User: Which surface does this minibinder cover on its target, a response regulatory domain-containing protein from Methylophilaceae?

Target: MERERIHVMLVEDSALIREALREALDGSSVASFDGFAAGSAEAIALLRSRRFDMVVVDIELAHGTGFDVLQDINKPDFPYPPPITMVLTNHAYVIYRHRAQALGVKYFFDKSMHFDEAIEAIEKEANTLLDGNNR

Starting binder: MTLTELLKKRRLLEIMIEAVQNHIADTKAQGSGKANRERVKALKGRLAELQNRKAATEAEIAEAES

A model of the two together, with the target as the first chain:
């Protein structure tokens, strides 16, 4: 069966947050989380092994940082078109926001305060990408 | 909204409530300075909002089961 959904990579070390995100998109007709990593090294390896449309990344991880992932996506040898990037973090400091923006991040959200907005943004981007692909 | 959809919504709200409760505890553990106290206050407001949404969802479940 051909998939009509965009592929989203999730970089998040909290099982609870992963479950929340998975449940929030379970009924989505346009987007699914079909790649996961708990640390930056694993995330970089997976992102280089297959193409994703979006990456949702936490800044503070048990191993490495989300900035390591974002920096790798921006390297000239990254093997795919760069995914749309979203930061979803409990550490929504101004300095982190500025650093993420400099790395091309399109969305920067606080996990606890703006969870709904993050989900809405994923679905909005999915609709845009799927509409473009159907042209 | 179907009963199945309402039960899924309740489960998501339960998970989000636990996640916010954990973040409140983590914020308190980081320190008691003004920035942390303001963060905790904002998180507690968010927690109350989620709890209200859960209660509303539970009322809808009760109606759907009657």
């Amino acid at each position: 069966m051909e998939r009509e959904r965009i592929h989203v990579m999730l970089v998040e070390d909290s099982a609870l947050i992963r479950e929340a995100l998975r449940e929030a998109l379970d009924g989505s007709s346009v987007a699914s989380f079909d790649g996961f990593a708990a640390g930056s090294a694993e995330a970089i390896a997976l992102l280089r092994s297959r193409r994703f449309d979006m990456v949702v990344v936490d800044i503070e991880l048990a191993h490495g940082t989300g900035f390591d992932v974002l920096q790798d996506i921006n390297k000239p040898d990254f093997p795919y078109p760069p995914p749309i990037t979203m930061v979803l973090t409990n550490h929504a400091y101004v300095i982190y926001r500025h650093r993420a923006q400099a790395l091309g991040v399109k969305y920067f959200f606080d996990k606890s305060m703006h969870f709904d907005e993050a989900i809405e943004a994923i679905e909005k981007e999915a609709n845009t990408l799927l509409d473009g692909n159907n042209r | 909204m179907t009963l199945t959809e309402l039960l899924k919504k309740r489960r998501l709200l339960e998970i989000m409530i636990e996640a916010v409760q954990n973040h409140i505890a983590d914020t308190k553990a980081q320190g008691s300075g003004k920035a942390n106290r303001e963060r905790v206050k904002a998180l507690k407001g968010r927690l109350a909002e989620l709890q209200n949404r859960k209660a509303a969802t539970e009322a809808e479940i009760a109606e759907a089961e009657s």

Model: Its two helices cover a helical patch around target L16, A20 and F115, plus loops bearing target N90, S112 and M113. All structures and binding outcomes here come from computation, not measurement.

User: What do the binder changes L12→I and I15→L do? L12 rests on target A20, A24 and F115, and I15 on target L16, E19 and A20.

Model: They are predicted to improve binding, giving a new running best. I12 meets target E23, A24 and F115, while L15 keeps target E19 and A20. Different branching may suit this helical surface, though neither change is isolated here.

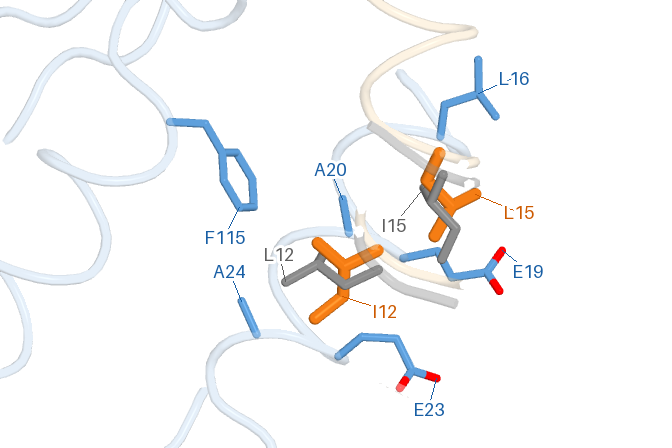
L12→I and I15→L near target E19, A20, A24 and F115, with old side chains gray, new ones orange and target residues blue. In every panel, a dashed line is a polar contact in that particular model; only those that persist from model to model count as bonds in the text.

User: Q30 grazes target H91 and Y93. What about Q30→K?

Model: Predicted binding holds level, so Q30 stays. Lysine hydrogen-bonds to target Y93, but water may compete for this peripheral bond.

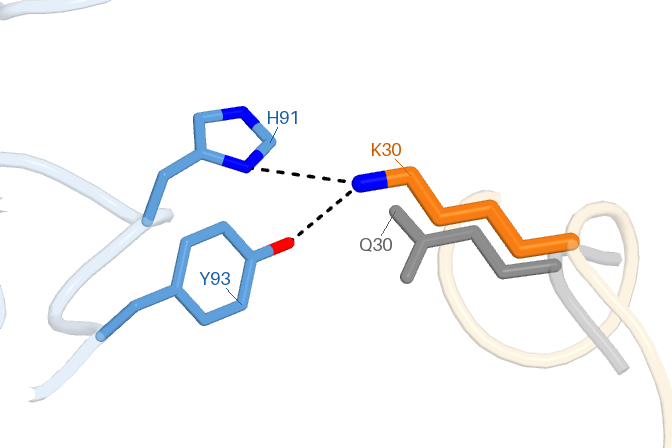
Q30→K beside target H91 and Y93.

User: And I12→L with E49→H? I12 touches target E23, A24 and F115; E49 has no lasting contact.

Model: No real difference in binding is predicted, and neither is kept. L12 adds target A20, while H49 finds no steady partner. Either aliphatic shape seems acceptable at 12 in this setting.

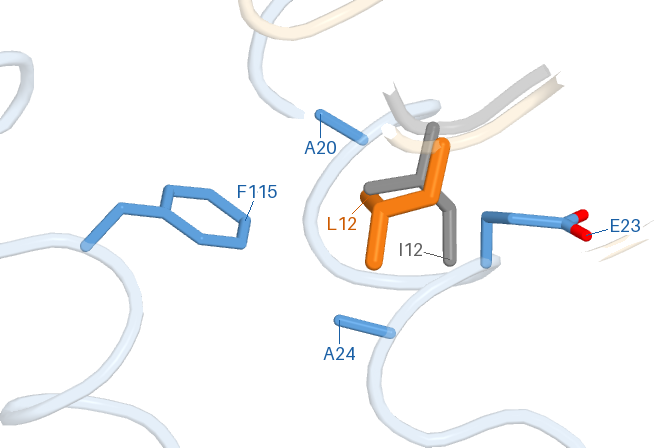
I12→L with target A20, E23, A24 and F115.

User: How do L15→Q and V20→A fare? L15 lies against target E19 and A20, and V20 against target S112.

Model: The pair is predicted to impair binding severely and is dropped. No reliable pose emerges. Making one contact polar and shrinking another plausibly weakens hydrophobic packing.

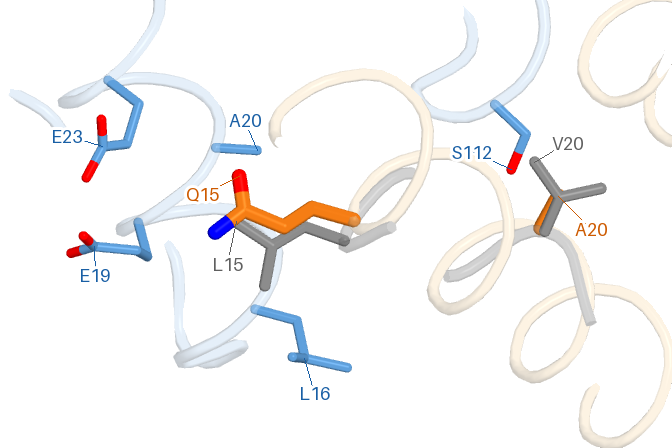
L15→Q and V20→A near target E19, A20 and S112.

User: Take L43→I and R46→A. L43 brushes target S112 and M113; R46 bonds to the former's backbone and leans on the latter.

Model: Binding is predicted to stay similar, so the running best stands. The binder shifts, I43 loses steady contact and A46 only skims target S112. A new salt bridge from binder R39 to target E60 may help compensate.

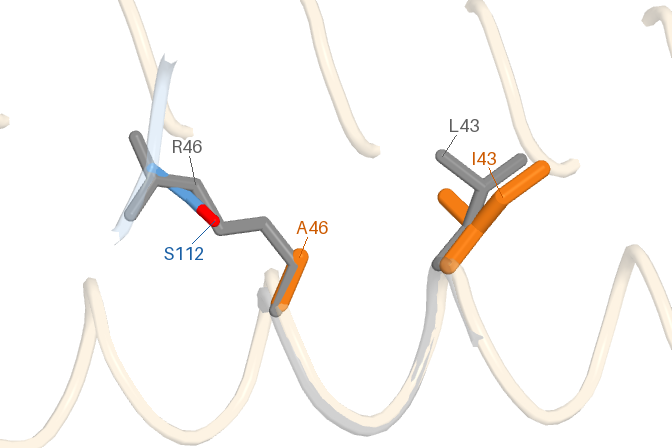
R46→A and L43→I near target S112, with the old binder laid onto the new pose.

User: What about Q30→N with A42→N? Q30 just reaches target H91 and Y93, and A42 target M113.

Model: These leave predicted binding much the same and are not retained. N30 loses touch and N42 remains marginal, suggesting that both sit at the fringe.

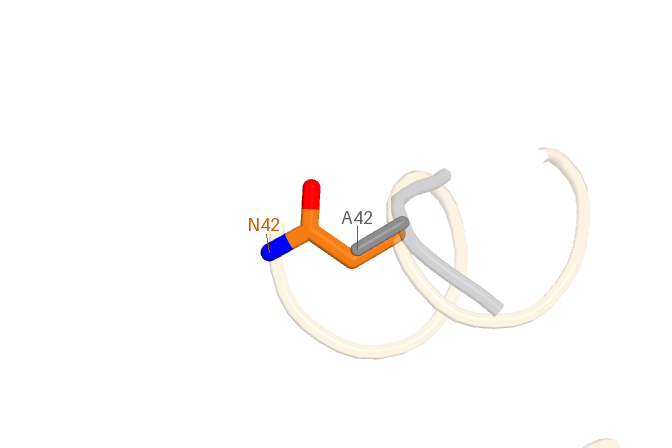
A42→N, with no target residue near enough to draw.

User: Consider M16→Y and L43→E. M16 contacts target A20 and F115, while L43 skims target S112 and M113.

Model: Together they are predicted to impair binding greatly, and both are discarded. Y16 adds target I17, K111 and S112, but the binder moves, and E43 has no stable partner. The ring may crowd the interface, or charge at 43 may disturb the helix pair.

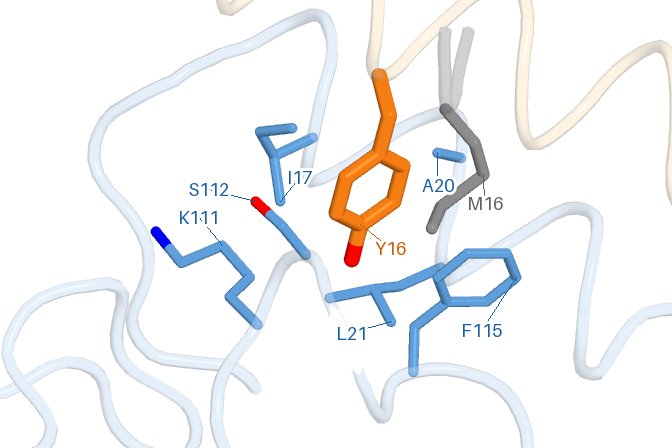
M16→Y among target I17, A20, K111, S112 and F115.

User: And K8→T with V20→W? K8 forms a salt bridge and backbone hydrogen bond with target D26; V20 touches target S112.

Model: This design is predicted to impair binding sharply, so it is set aside. T8 hardly reaches target E23. W20 spreads across target I17, N90, K111 and S112, while the pose shifts and binder H23 loses its bond to target S112. Excess bulk or the lost salt bridge could be responsible.

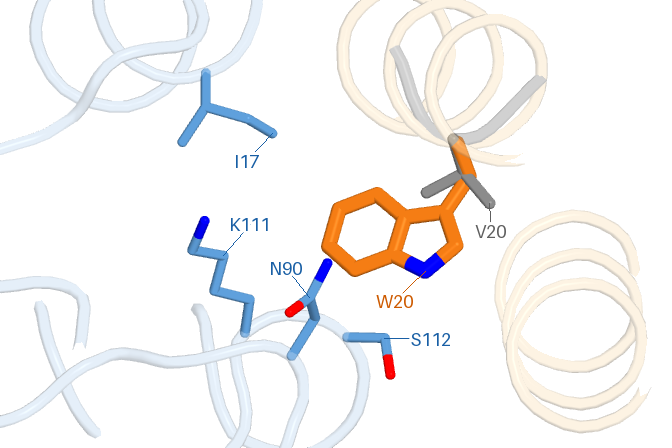
V20→W against target I17, N90, K111 and S112, with the old binder laid onto the new pose.

User: R11 pairs with target E19, and L43 lightly touches target S112 and M113. What follows from R11→Y and L43→K?

Model: They are predicted to impair binding heavily, and neither stays. There is no dependable pose. Tyrosine cannot form the salt bridge, but both designs with a charge at 43 fare badly, so that position is also suspect.

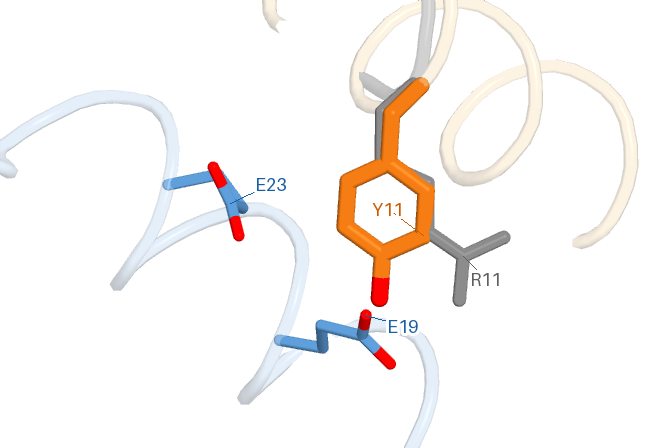
R11→Y near target E19 and E23, with the variant laid onto the earlier pose.

User: How about M16→L and R46→K? M16 meets target A20 and F115; R46 contacts target M113 and the backbone of target S112.

Model: The combination is predicted to improve binding and becomes the running best. Binder L16 retains target F115, K46 packs against target M113 and bonds to its backbone, and binder A19 gains target I17. Shorter side chains may seat the helices better, though the credit cannot be divided.

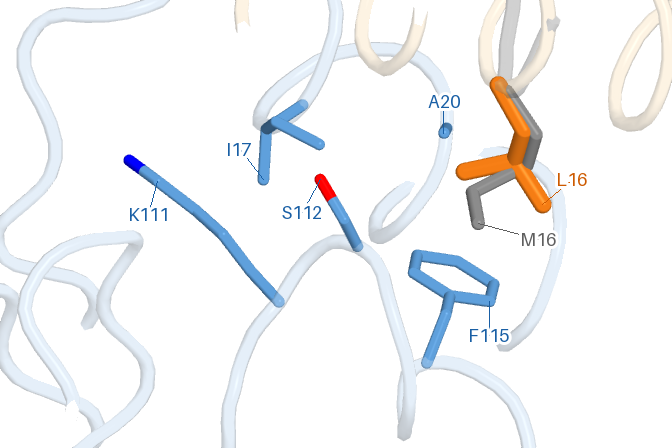
M16→L near target I17, A20 and F115.

User: H23 hydrogen-bonds to target N90 and S112. What does H23→E do?

Model: Glutamate is predicted to improve binding and joins the running best. The pose shifts, binder E23 bonds to target N90 and H91, and binder R39 gains target E60 and H91. A carboxylate probably suits this loop's hydrogen-bond donors.

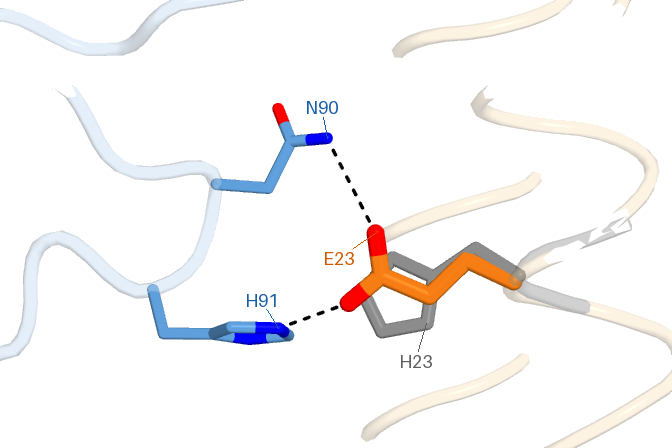
H23→E beside target N90 and H91, with the old binder laid onto the new pose.

User: And L15→I, where leucine covers target E19 and A20?

Model: That change is predicted to impair binding, so L15 remains. Isoleucine keeps both contacts and adds target L16, so contacts alone don't explain it. Its branching near the backbone may suit the helix less.

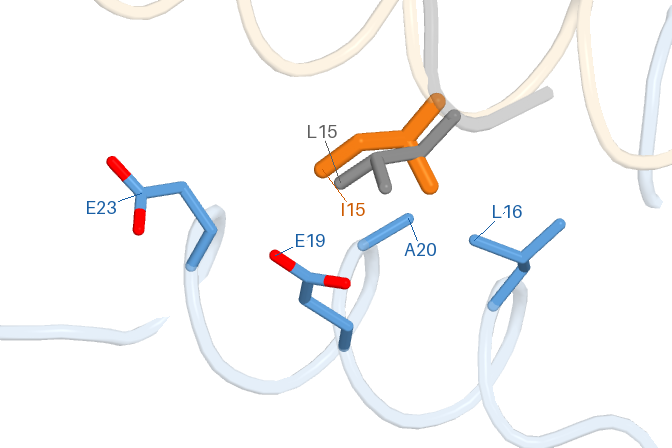
L15→I with target L16, E19 and A20.

User: What of A19→H and R53→W? A19 sits against target L16 and I17; R53 touches target M113 and bonds to its backbone.

Model: The two are predicted to impair binding and are left behind. H19 adds a bond to target S14, and W53 keeps only the packing. Binder E23 loses its bond to target H91, hinting that added bulk disturbs the fit.

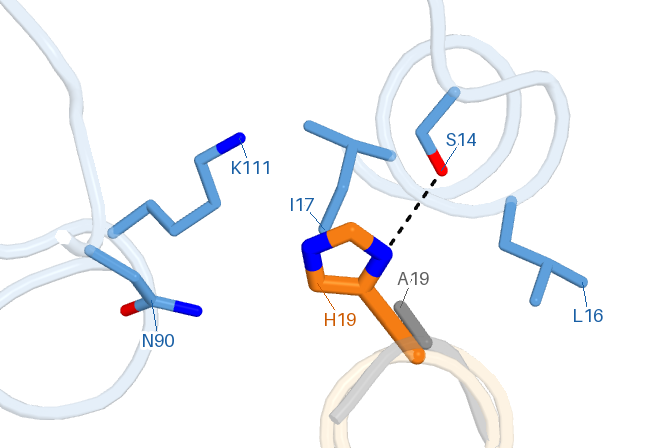
A19→H near target S14, L16 and I17.

User: Take I12→L with R39→Q. I12 contacts target E23, A24 and F115; R39 forms a salt bridge with target E60 and bonds to target H91.

Model: This pairing is predicted to impair binding, leaving the running best in place. L12 touches only target A20 and A24. Q39 rests on target H91 and bonds to target Y93. Losing target F115 or E60 might explain it.

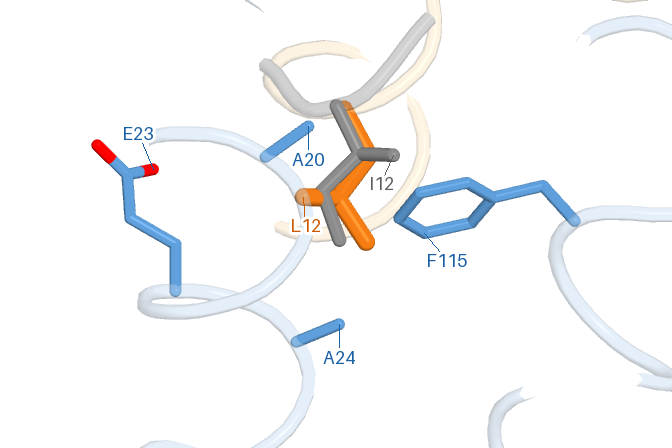
I12→L beside target A20, E23, A24 and F115.

User: K46 now pairs with target D110, bonds to the target N90 backbone and touches target S112 and M113. What about K46→E?

Model: The charge reversal is predicted to impair binding, so lysine stays. E46 still touches target M113 but lies near target D110. Since alanine was tolerated in an earlier design, repulsion is the likelier cause.

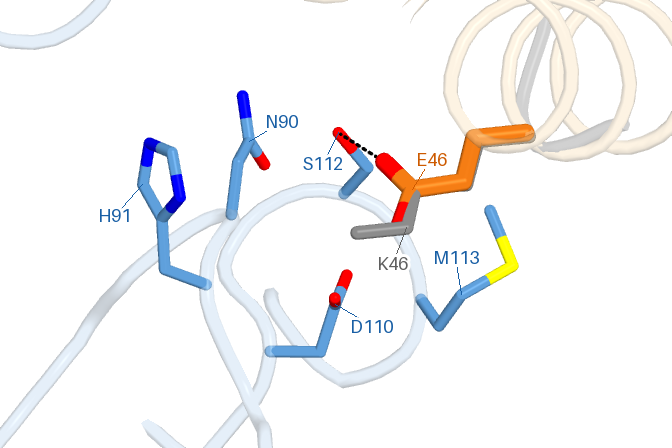
K46→E near target N90, D110, S112 and M113.

User: And R39→E, given R39's links to target E60 and H91?

Model: Little change in binding is predicted, and R39 is retained. E39 hydrogen-bonds to target H91 and Y93, so the salt bridge appears replaceable.

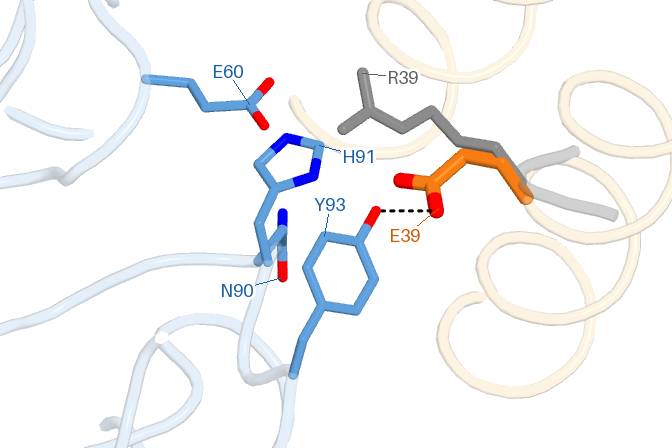
R39→E among target E60, H91 and Y93.

User: Binder E23 bonds to target N90 and H91. How does E23→M fare?

Model: Methionine is predicted to impair binding and is not adopted. It merely rests on target N90, suggesting that packing cannot replace those hydrogen bonds.

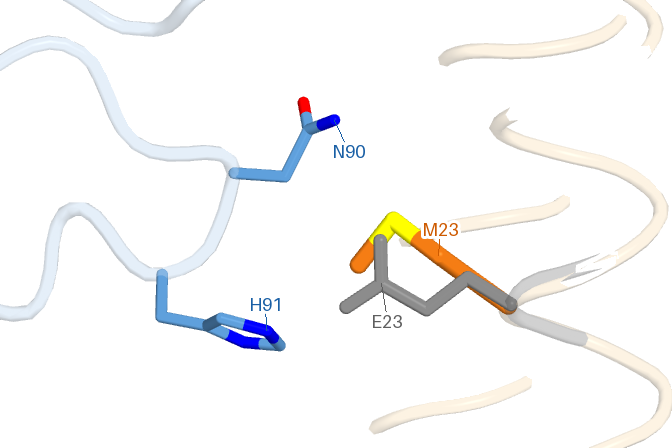
E23→M beside target N90 and H91.

User: Which design is best overall?

Model: The one carrying L12→I, I15→L, M16→L, R46→K and H23→E. It is predicted to improve binding greatly over the start, with a confidently modelled interface.

Final binder: MTLTELLKKRRILELLIEAVQNEIADTKAQGSGKANRERVKALKGKLAELQNRKAATEAEIAEAES

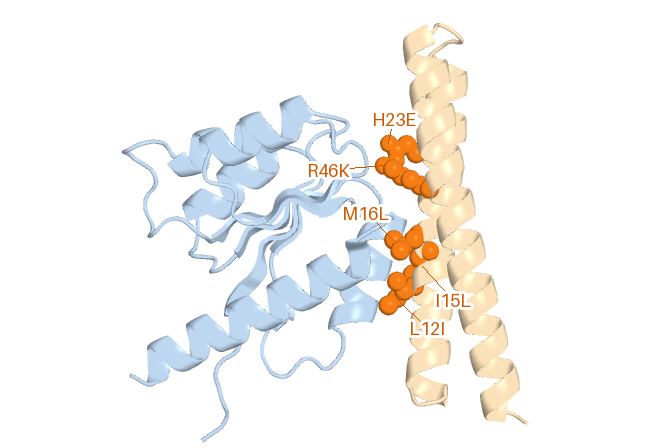
The final complex, with the target pale blue, the binder pale orange and changed side chains as orange spheres.

User: What does this target want from a binder?

Model: The predictions favor aliphatic side chains at binder positions 12, 15 and 16 over the patch around target A20, A24 and F115, with leucine preferred to isoleucine at 15. They favor glutamate at 23 for target N90 and H91, and lysine at 46 between target D110 and M113. Position 39 accepts either charge while bonding to target H91.

Single changes argue against an acid at 46 and methionine at 23. Paired changes suggest, less certainly, keeping K8, R11 and V20, and avoiding rings at 16, 19 and 20, a polar residue at 15, and charge at 43.